The target presents long helices on which stripes of leucine, isoleucine and methionine run between dense patches of lysine and arginine, broken by a few acidic residues. A binder therefore faces two problems at once: it must cover the greasy stripe with greasy side chains, and it must place charge so that it answers the target's charge rather than repeating it. The protein is a DUF465 domain-containing protein from Paenisporosarcina. The binder is a 90-residue minibinder, built mainly of two helices joined by a loop. Nothing here has been tested at the bench: the structures and the effects on binding are all a model's predictions.

Target sequence: MSFFSKIFEAKNRRKTDRSIEQYNTKHGRLMSQVSEYEMIEKIDPTAEALILKRQLMKEKIILIERERNQLIQQLQTYIAKHKPASNSRYHVMLNKLNK

Starting binder sequence: MSRSSRAKRRARRELRAAERRVRELKRELRELRREVEALPFPVEEDDDDDDDDDDRAEILRELIREIDADLQILDQYEEFLRIVRRELSS

Predicted complex (target, then binder):
Amino acid sequence: MSFFSKIFEAKNRRKTDRSIEQYNTKHGRLMSQVSEYEMIEKIDPTAEALILKRQLMKEKIILIERERNQLIQQLQTYIAKHKPASNSRYHVMLNKLNK
Amino acid sequence: MSRSSRAKRRARRELRAAERRVRELKRELRELRREVEALPFPVEEDDDDDDDDDDRAEILRELIREIDADLQILDQYEEFLRIVRRELSS
């Protein structure tokens, strides 16, 4: 039984005064349903937990991208400083890199 | 053992360690992707057909797209590491 089903089942109540209570209950029920739905959507723990878990992994991915860019920069700096032959392994390596 | 050879062996070890870290992160992302795909949607009921369910589905689809983009980045970096390690070996 889902969390939503428990909320909807908790809404059943005995009825005592048909004409006035039906009007007040219908309006109050609509406002209660909207409020509960907004609260549940704001705190959906399953989707938000997985989004946060991915966000943590994203920090690791950003560090990995920085490592890649640093290695490319080091290779480019080495080539500029030492000016190896254009067919050297350093130029071959830079050409093979997926930018 | 010469200083140059020792430095190359250390660099290759570090590149292999980086490859392992990338593989581990890819495994974690694939598992997360499976967890997202396995999330149950509520069984459709007549009074539960509103925009909130569509919004959740779109959020989860966007999360999968983001995970797939992350995996592509890691695939590119893994290939980069293999290329560099291979060039250092010869």
């Amino acid at each position: 039984m889902s969390f939503f089903s428990k909320i909807f089942e908790a809404k059943n109540r005995r009825k005592t005064d048909r004409s006035i209570e039906q009007y007040n209950t219908k309006h109050g029920r609509l406002m209660s349903q909207v409020s509960e739905y907004e609260m549940i959507e704001k705190i959906d723990p399953t989707a938000e937990a997985l989004i946060l878990k991915r966000q943590l992994m994203k920090e690791k991915i950003i560090l990995i991208e920085r490592e890649r860019n640093q290695l490319i920069q080091q290779l480019q700096t080495y080539i500029a400083k030492h000016k190896p032959a254009s067919n050297s392994r350093y130029h071959v390596m830079l050409n093979k890199l997926n930018k | 053992m010469s200083r140059s050879s020792r430095a190359k062996r250390r660099a290759r070890r570090e590149l292999r360690a980086a490859e392992r870290r990338v593989r581990e992160l890819k495994r974690e992302l694939r598992e997360l992707r499976r967890e997202v795909e396995a999330l149950p949607f509520p069984v459709e009921e007549d009074d539960d057909d509103d925009d909130d369910d569509d919004d959740r589905a779109e959020i989860l689809r966007e999360l999968i797209r983001e995970i797939d983009a992350d995996l592509q980045i890691l695939d590119q970096y893994e290939e980069f590491l293999r290329i560099v390690r291979r060039e250092l070996s010869s």

In the starting model, binder helix 1 lays Leu25, Leu32 and Val36 along target residues such as Leu50, Met57 and Ile61. Helix 2 adds Leu63, Tyr77 and Phe80. Around them, binder acids such as Glu28, Glu35 and Glu87 pair with target lysines. This is the first parent sequence.

## Leu39His

With Leu39His introduced, the predicted affinity of the binder for the target holds steady. Leu39 sits in the loop between the helices, packed against target Thr46 and Leu50. His39 keeps both contacts and adds a hydrogen bond to target Asp44. The pose shifts, however, and binder Arg56 loses its own salt bridge with Asp44. One polar contact may simply be replacing another. The parent sequence stays as it was.

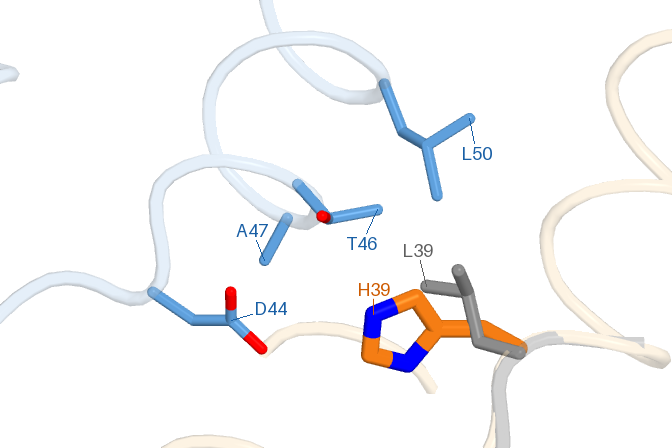
Leu39His near target Asp44, Thr46, Ala47 and Leu50, with the old side chain gray, the new one orange and the target residues blue; the old binder is laid onto the new pose. Each close-up shows one of several predicted models, with close polar atoms joined by dashes; the text counts only contacts that most of the models share.

## Glu35Leu + Glu87Ala

Think of Glu35Leu + Glu87Ala as a predicted downgrade to binding. In the parent sequence, Glu35 near the end of helix 1 forms a salt bridge with target Lys53, while Glu87 near the end of helix 2 does the same with Lys96. Neither leucine nor alanine can replace that charge, which probably contributes to the loss. The mutant's own contacts cannot be modelled reliably, and the pair does not show which substitution matters more. Neither is carried forward.

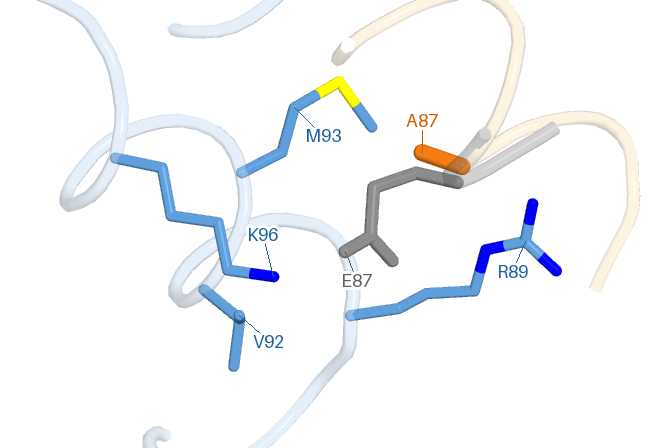
Glu87Ala near target Arg89, Val92, Met93 and Lys96, with the mutant laid onto the earlier design's pose.

## Asp55Leu

Asp55Leu on the target: a probable improvement, by the model's estimate. Asp55 lies at the start of helix 2, at the end of a run of aspartates, and has no lasting contact with the target. Leu55 packs against target Phe8, Lys11 and Ile43. Nearby, binder Arg56 now reaches Ile43 and Ile59 reaches Ile40. The likely reason is that a greasy side chain suits this largely greasy pocket better than a charged one. Leu55 joins the parent sequence.

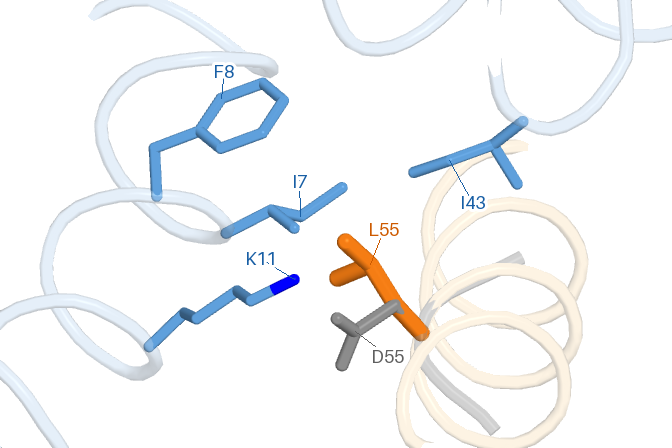
Asp55Leu near target Ile7, Phe8, Lys11 and Ile43, with the old binder laid onto the new pose.

## Leu29Tyr + Ser90Pro

Binding is evaluated by prediction for Leu29Tyr + Ser90Pro, which together help it. Leu29, in the middle of helix 1, packs on target Met57. Tyr29 keeps that contact and extends to Ile61, perhaps because its larger ring covers more of the greasy stripe. At the binder's tail, Pro90 gives up the hydrogen bond that Ser90 made to target Arg89. The gain belongs to the pair, since neither substitution is tried alone. Both enter the parent sequence.

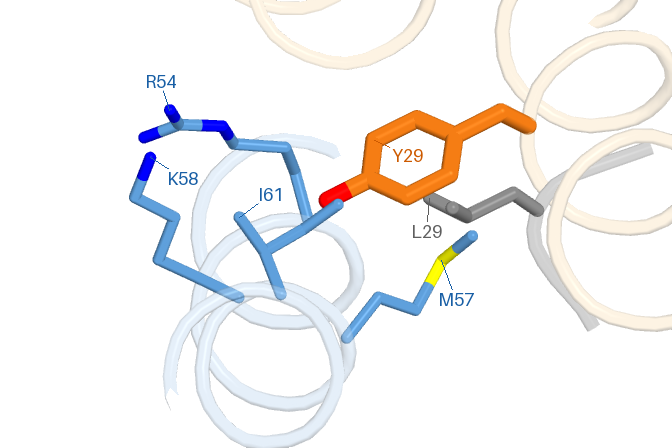
Leu29Tyr near target Arg54, Met57, Lys58 and Ile61.

## Leu81Phe

With Leu81Phe, the overall complex seems more tightly bound in the model. Leu81, on helix 2, makes no steady contact with the target. Phe81 packs against target Ile64, Glu67, Arg68 and Leu71, probably because the bigger aromatic side chain can reach a surface that leucine leaves open. There is a price nearby, as binder Tyr77 loses its hydrogen bond to Glu67, but the predicted balance is favorable. Phe81 is carried forward.

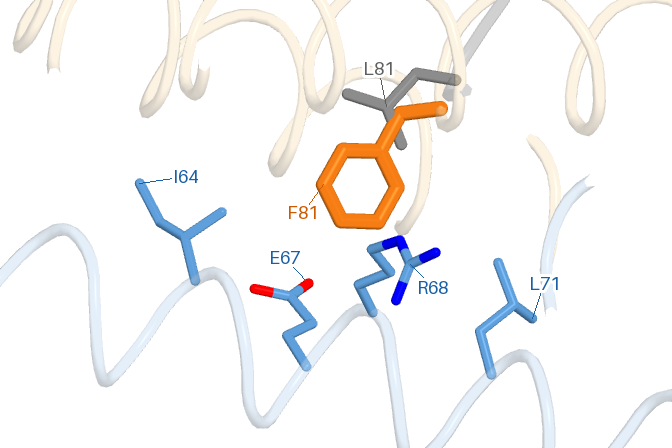
Leu81Phe near target Ile64, Glu67, Arg68 and Leu71.

## Arg65Glu + Glu66Val + Leu88Met

Predicted binding strength for the Arg65Glu + Glu66Val + Leu88Met mutant seems level with that of the parent sequence. All three positions are on helix 2. Glu65 gains a salt bridge with target Arg29, where Arg65 had no steady contact. Val66 loses the salt bridges that Glu66 made with target Lys6 and Arg54, though it still packs on Arg54 and now touches Leu30. Met88, like Leu88 here, has no lasting contact. The pose also shifts, so the plausible reading, an acid gained against an acid lost, remains tentative. The parent sequence is unchanged.

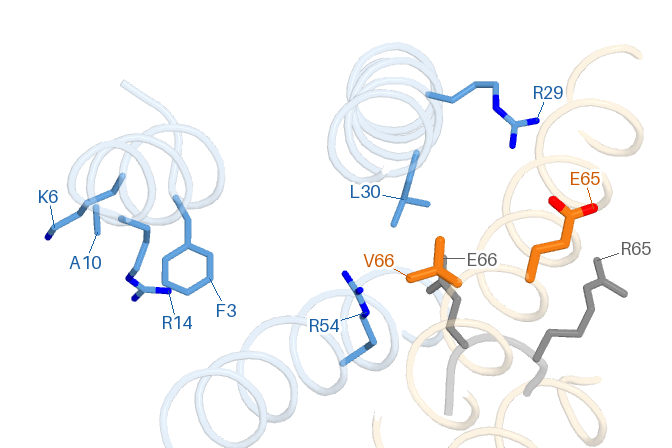
Arg65Glu and Glu66Val near target Phe3, Lys6, Ala10, Arg14, Arg29, Leu30 and Arg54.

## Ala11Met

With Ala11Met introduced, the computed affinity of the binder for the target holds about steady. Ala11, early in helix 1, makes no steady contact. Met11 is long enough to pack on target Leu71, Gln74 and Tyr78, and binder Leu15 and Val84 also pick up greasy contacts. Phe81 loses its contact with Glu67. The contacts alone do not explain why so much added packing brings no predicted gain. Ala11 stays.

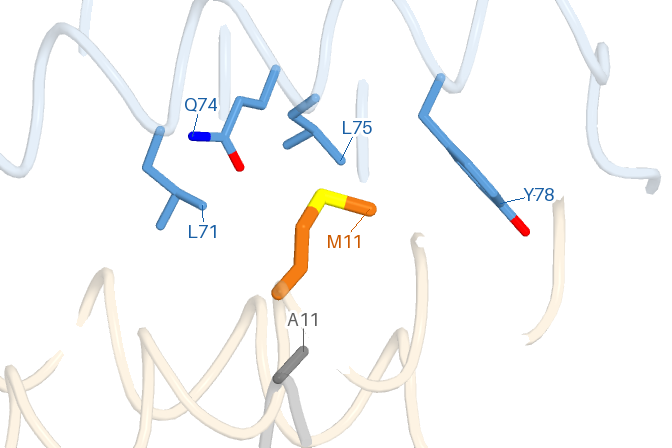
Ala11Met near target Leu71, Gln74, Leu75 and Tyr78.

## Lys8Thr + Leu15Ala + Arg21Lys

Think of Lys8Thr + Leu15Ala + Arg21Lys as a predicted upgrade to binding. All three lie on helix 1. Lys8 has no steady contact in the parent sequence, whereas Thr8 packs on target Tyr90 and hydrogen-bonds to it. Ala15, like Leu15 before it, makes only marginal contact with Leu71. Lys21 preserves the salt bridge with target Glu67, as expected when one positive charge replaces another. Thr8 brings the clearest new contact, but the credit cannot be divided among the three. All are carried forward.

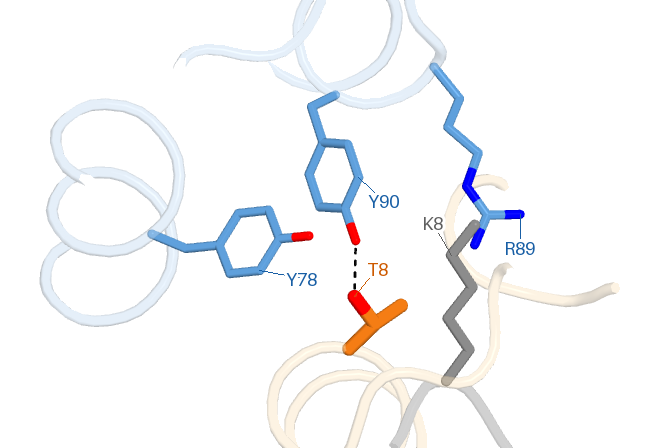
Lys8Thr near target Tyr78, Arg89 and Tyr90.

## Ser4Ala + Glu87Ala

Ser4Ala + Glu87Ala on the target: a probable wash, according to the model. Ser4, in the loop before helix 1, has no lasting contact, while Ala4 packs on target Tyr78. On helix 2, Ala87 keeps the contact with Met93 but loses the salt bridge with Lys96. The small greasy contact may offset the lost charge pair, although the two effects are not separated. The parent sequence keeps Ser4 and Glu87.

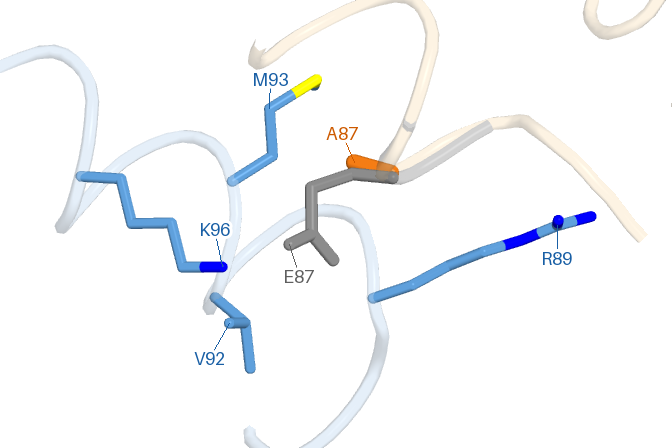
Glu87Ala near target Arg89, Val92, Met93 and Lys96.

## Lys21Arg + Glu35Gln + Phe81Leu

Binding is evaluated by prediction for Lys21Arg + Glu35Gln + Phe81Leu, which hurts it badly. On helix 1, Arg21 still forms the salt bridge with target Glu67. Gln35 still packs on Leu50, but without a charge it loses the salt bridge with Lys53. On helix 2, Leu81 retains only a slight contact with Leu71, where Phe81 also covered Ile64, Glu67 and Arg68. The lost charge and lost aromatic bulk are both likely contributors, in unknown shares. None of the three is kept.

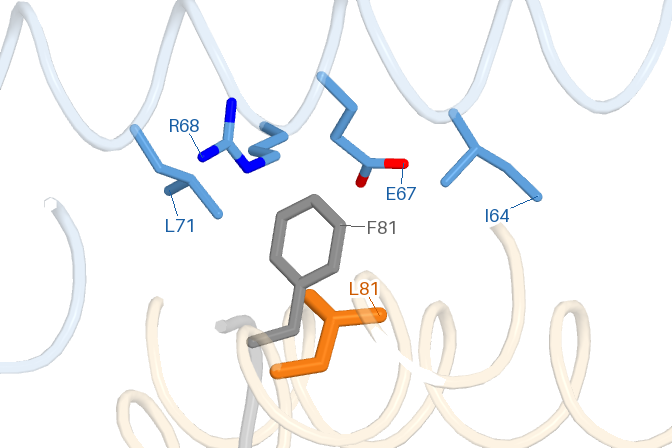
Phe81Leu near target Ile64, Glu67, Arg68 and Leu71.

## Glu28Asn + Leu39Tyr + Val84Ile

With Glu28Asn + Leu39Tyr + Val84Ile, the overall complex seems just as tightly bound in the model. On helix 1, Asn28 trades the salt bridge with target Lys60 for packing on Met57. In the loop, Tyr39 gains a hydrogen bond to Asp44 and still packs on Thr46 and Leu50. On helix 2, Ile84 keeps the contacts of Val84 with Leu71, Leu75, Met93 and Leu97, as its similar greasy character would suggest. Gains and losses may cancel. The parent sequence is retained.

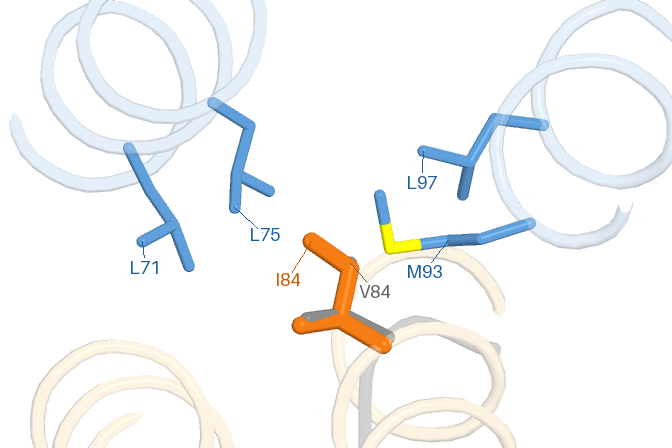
Val84Ile near target Leu71, Leu75, Met93 and Leu97.

## Tyr77Leu

Predicted binding strength for the Tyr77Leu mutant seems level with that of the parent sequence. Tyr77, on helix 2, packs on target Ile64, Glu65 and Arg68, and Leu77 packs on the same three residues. The unchanged contacts fit the unchanged prediction: in this parent sequence, greasy cover appears to be enough here, and neither the ring nor its hydroxyl seems essential. Tyr77 remains.

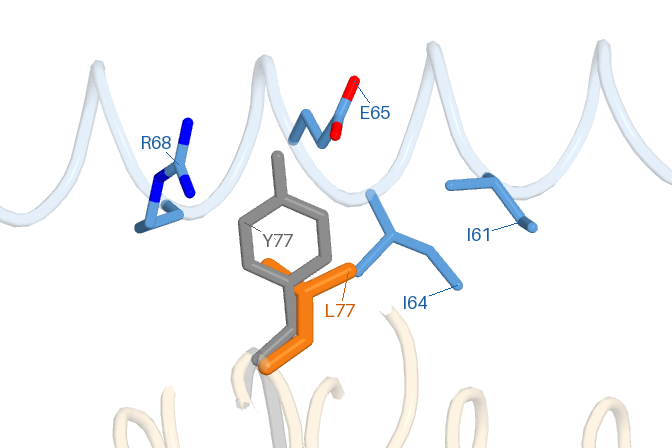
Tyr77Leu near target Ile61, Ile64, Glu65 and Arg68.

## Glu58Ile + Leu74Ala

With Glu58Ile + Leu74Ala introduced, the affinity of the binder for the target is predicted to fall. Both sites are on helix 2. Glu58 forms a salt bridge with target Arg14; Ile58 cannot, and packs on His27 instead. Ala74 still touches Ile61, but with a smaller side chain. The pose shifts too, and the Lys21 salt bridge with Glu67 and the Thr8 hydrogen bond to Tyr90 both disappear. Losing the acid beside Arg14 is one plausible cause among several. Neither substitution is carried forward.

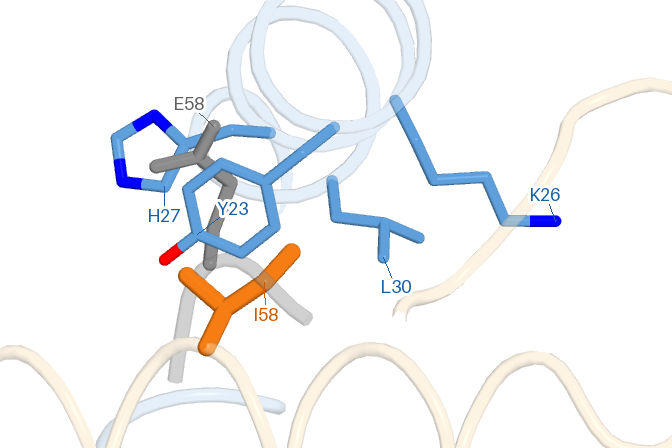
Glu58Ile near target Tyr23, Lys26, His27 and Leu30, with the old binder laid onto the new pose.

## Arg3Met + Leu32Arg + Leu88Gln

Think of Arg3Met + Leu32Arg + Leu88Gln as a severe predicted downgrade to binding. Residue 3, in the leading loop, has no steady contact before or after. Leu32, on helix 1, packs on target Leu50, Lys53, Arg54 and Met57. Arg32 loses Leu50 and Arg54 and puts its positive charge close to that of Lys53, a probable source of repulsion. On helix 2, Gln88 keeps Met93 but loses Tyr90. The pose shifts, and the substitutions are not separated. The parent sequence stands.

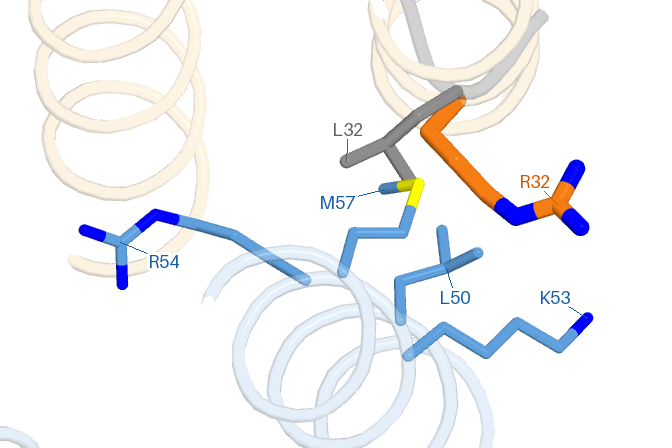
Leu32Arg near target Leu50, Lys53, Arg54 and Met57.

## Ala18Gln + Phe80Tyr + Val84Ala

Ala18Gln + Phe80Tyr + Val84Ala on the target: a probable impairment, in the model's view. Gln18, on helix 1, packs on target Glu67, which Ala18 only grazes. On helix 2, Tyr80 gains a hydrogen bond to the backbone of Lys99 but loses packing on Ile72. Ala84 keeps Leu97 but gives up Leu71, Leu75 and Met93, probably because it is too small to fill the space. The Lys21 salt bridge with Glu67 is lost as well, so the blame stays shared. All three revert.

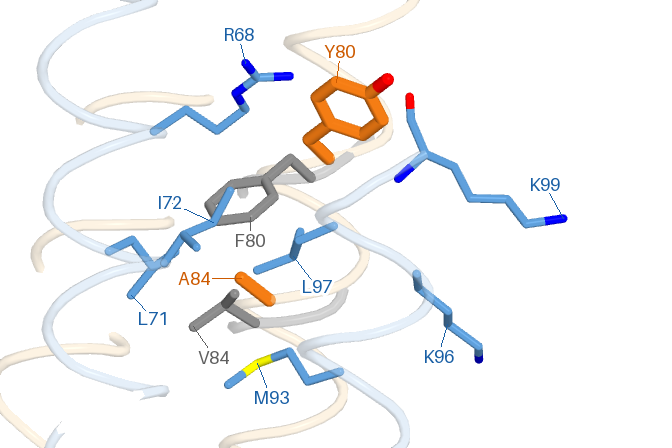
Phe80Tyr and Val84Ala near target Arg68, Leu71, Ile72, Met93, Lys96, Leu97 and Lys99.

## Ser4Ala + Ala18Ser

Binding is evaluated by prediction for Ser4Ala + Ala18Ser, which neither helps nor hurts it. Ala4, in the leading loop, again packs on target Tyr78, a contact Ser4 lacks. Ser18, on helix 1, forms a hydrogen bond to Glu67. Both additions look favorable on paper, yet the contacts do not show why the prediction fails to move. The parent sequence keeps Ser4 and Ala18.

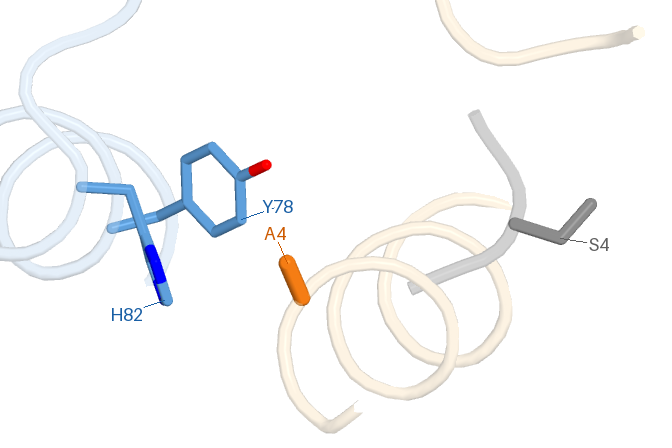
Ser4Ala near target Tyr78 and His82, with the old binder laid onto the new pose.

## Thr8Tyr + Glu14His + Leu55Arg

With Thr8Tyr + Glu14His + Leu55Arg, the overall complex seems more loosely bound in the model. On helix 1, Tyr8 loses the packing and hydrogen bond to target Tyr90 and only brushes Arg89. His14 exchanges a hydrogen bond to Gln74 for packing on Glu67 and Leu71. At the start of helix 2, Arg55 gives up Tyr23 and Ile43 and packs on Met39. A charged side chain is probably a poor match for that greasy pocket, but the three effects remain combined. None is carried forward.

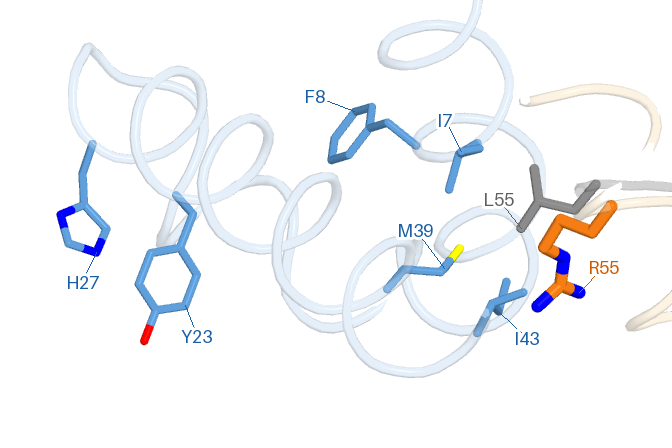
Leu55Arg near target Ile7, Phe8, Tyr23, His27, Met39 and Ile43.

The overall best is therefore the parent sequence established by Lys8Thr + Leu15Ala + Arg21Lys, which also carries Asp55Leu, Leu29Tyr, Ser90Pro and Leu81Phe. It is predicted to bind far better than the starting design.

Final binder sequence: MSRSSRATRRARREARAAERKVRELKREYRELRREVEALPFPVEEDDDDDDDDDLRAEILRELIREIDADLQILDQYEEFFRIVRRELSP

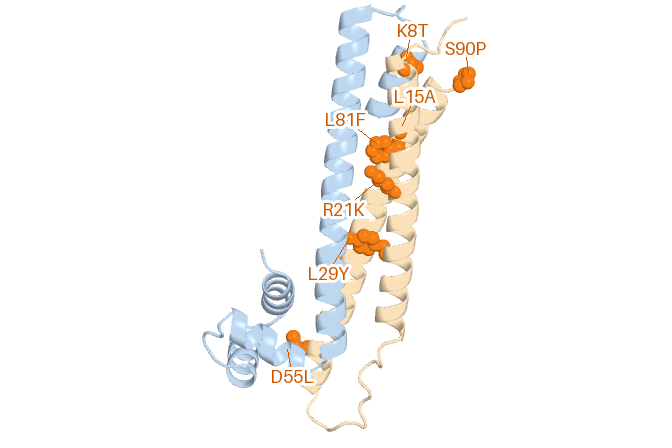
The whole final complex, with the target pale blue, the binder pale orange and the side chains that differ from the start shown as orange spheres.

## What this target wants from a binder

The predictions favor a continuous greasy face edged with acids. On helix 1, Leu25, Tyr29, Leu32 and Val36 cover the stripe from target Leu50 to Ile61. On helix 2, Leu55, Ile59 and Leu63 cover the region around Phe3, Ile7 and Ile43, while Phe80, Phe81 and Val84 cover the stretch from Ile64 to Leu97. The clearest evidence is at positions 55 and 81, where Asp55Leu and Leu81Phe each help on their own. Position 77 is more tolerant: tyrosine and leucine serve equally well.

Around that face, acids suit the target's bases: Glu35 near Lys53, Glu58 near Arg14, and Glu66 near Lys6 and Arg54. Mutants that lose the charge at 35 or 58 are predicted to be worse, though always alongside other substitutions. Glu28 and Glu87 seem more replaceable, since each is lost in at least one mutant that holds level. Where the target offers Glu67, a positive residue at 21 fits, and at position 8 a small polar threonine appears to suit Tyr90.

The predictions advise against placing positive charge at 32 or 55, shrinking Phe81, or stripping the acid from 35. They also caution against counting contacts as gains: Ala11Met, and Ser4Ala in combination, add packing without any predicted benefit.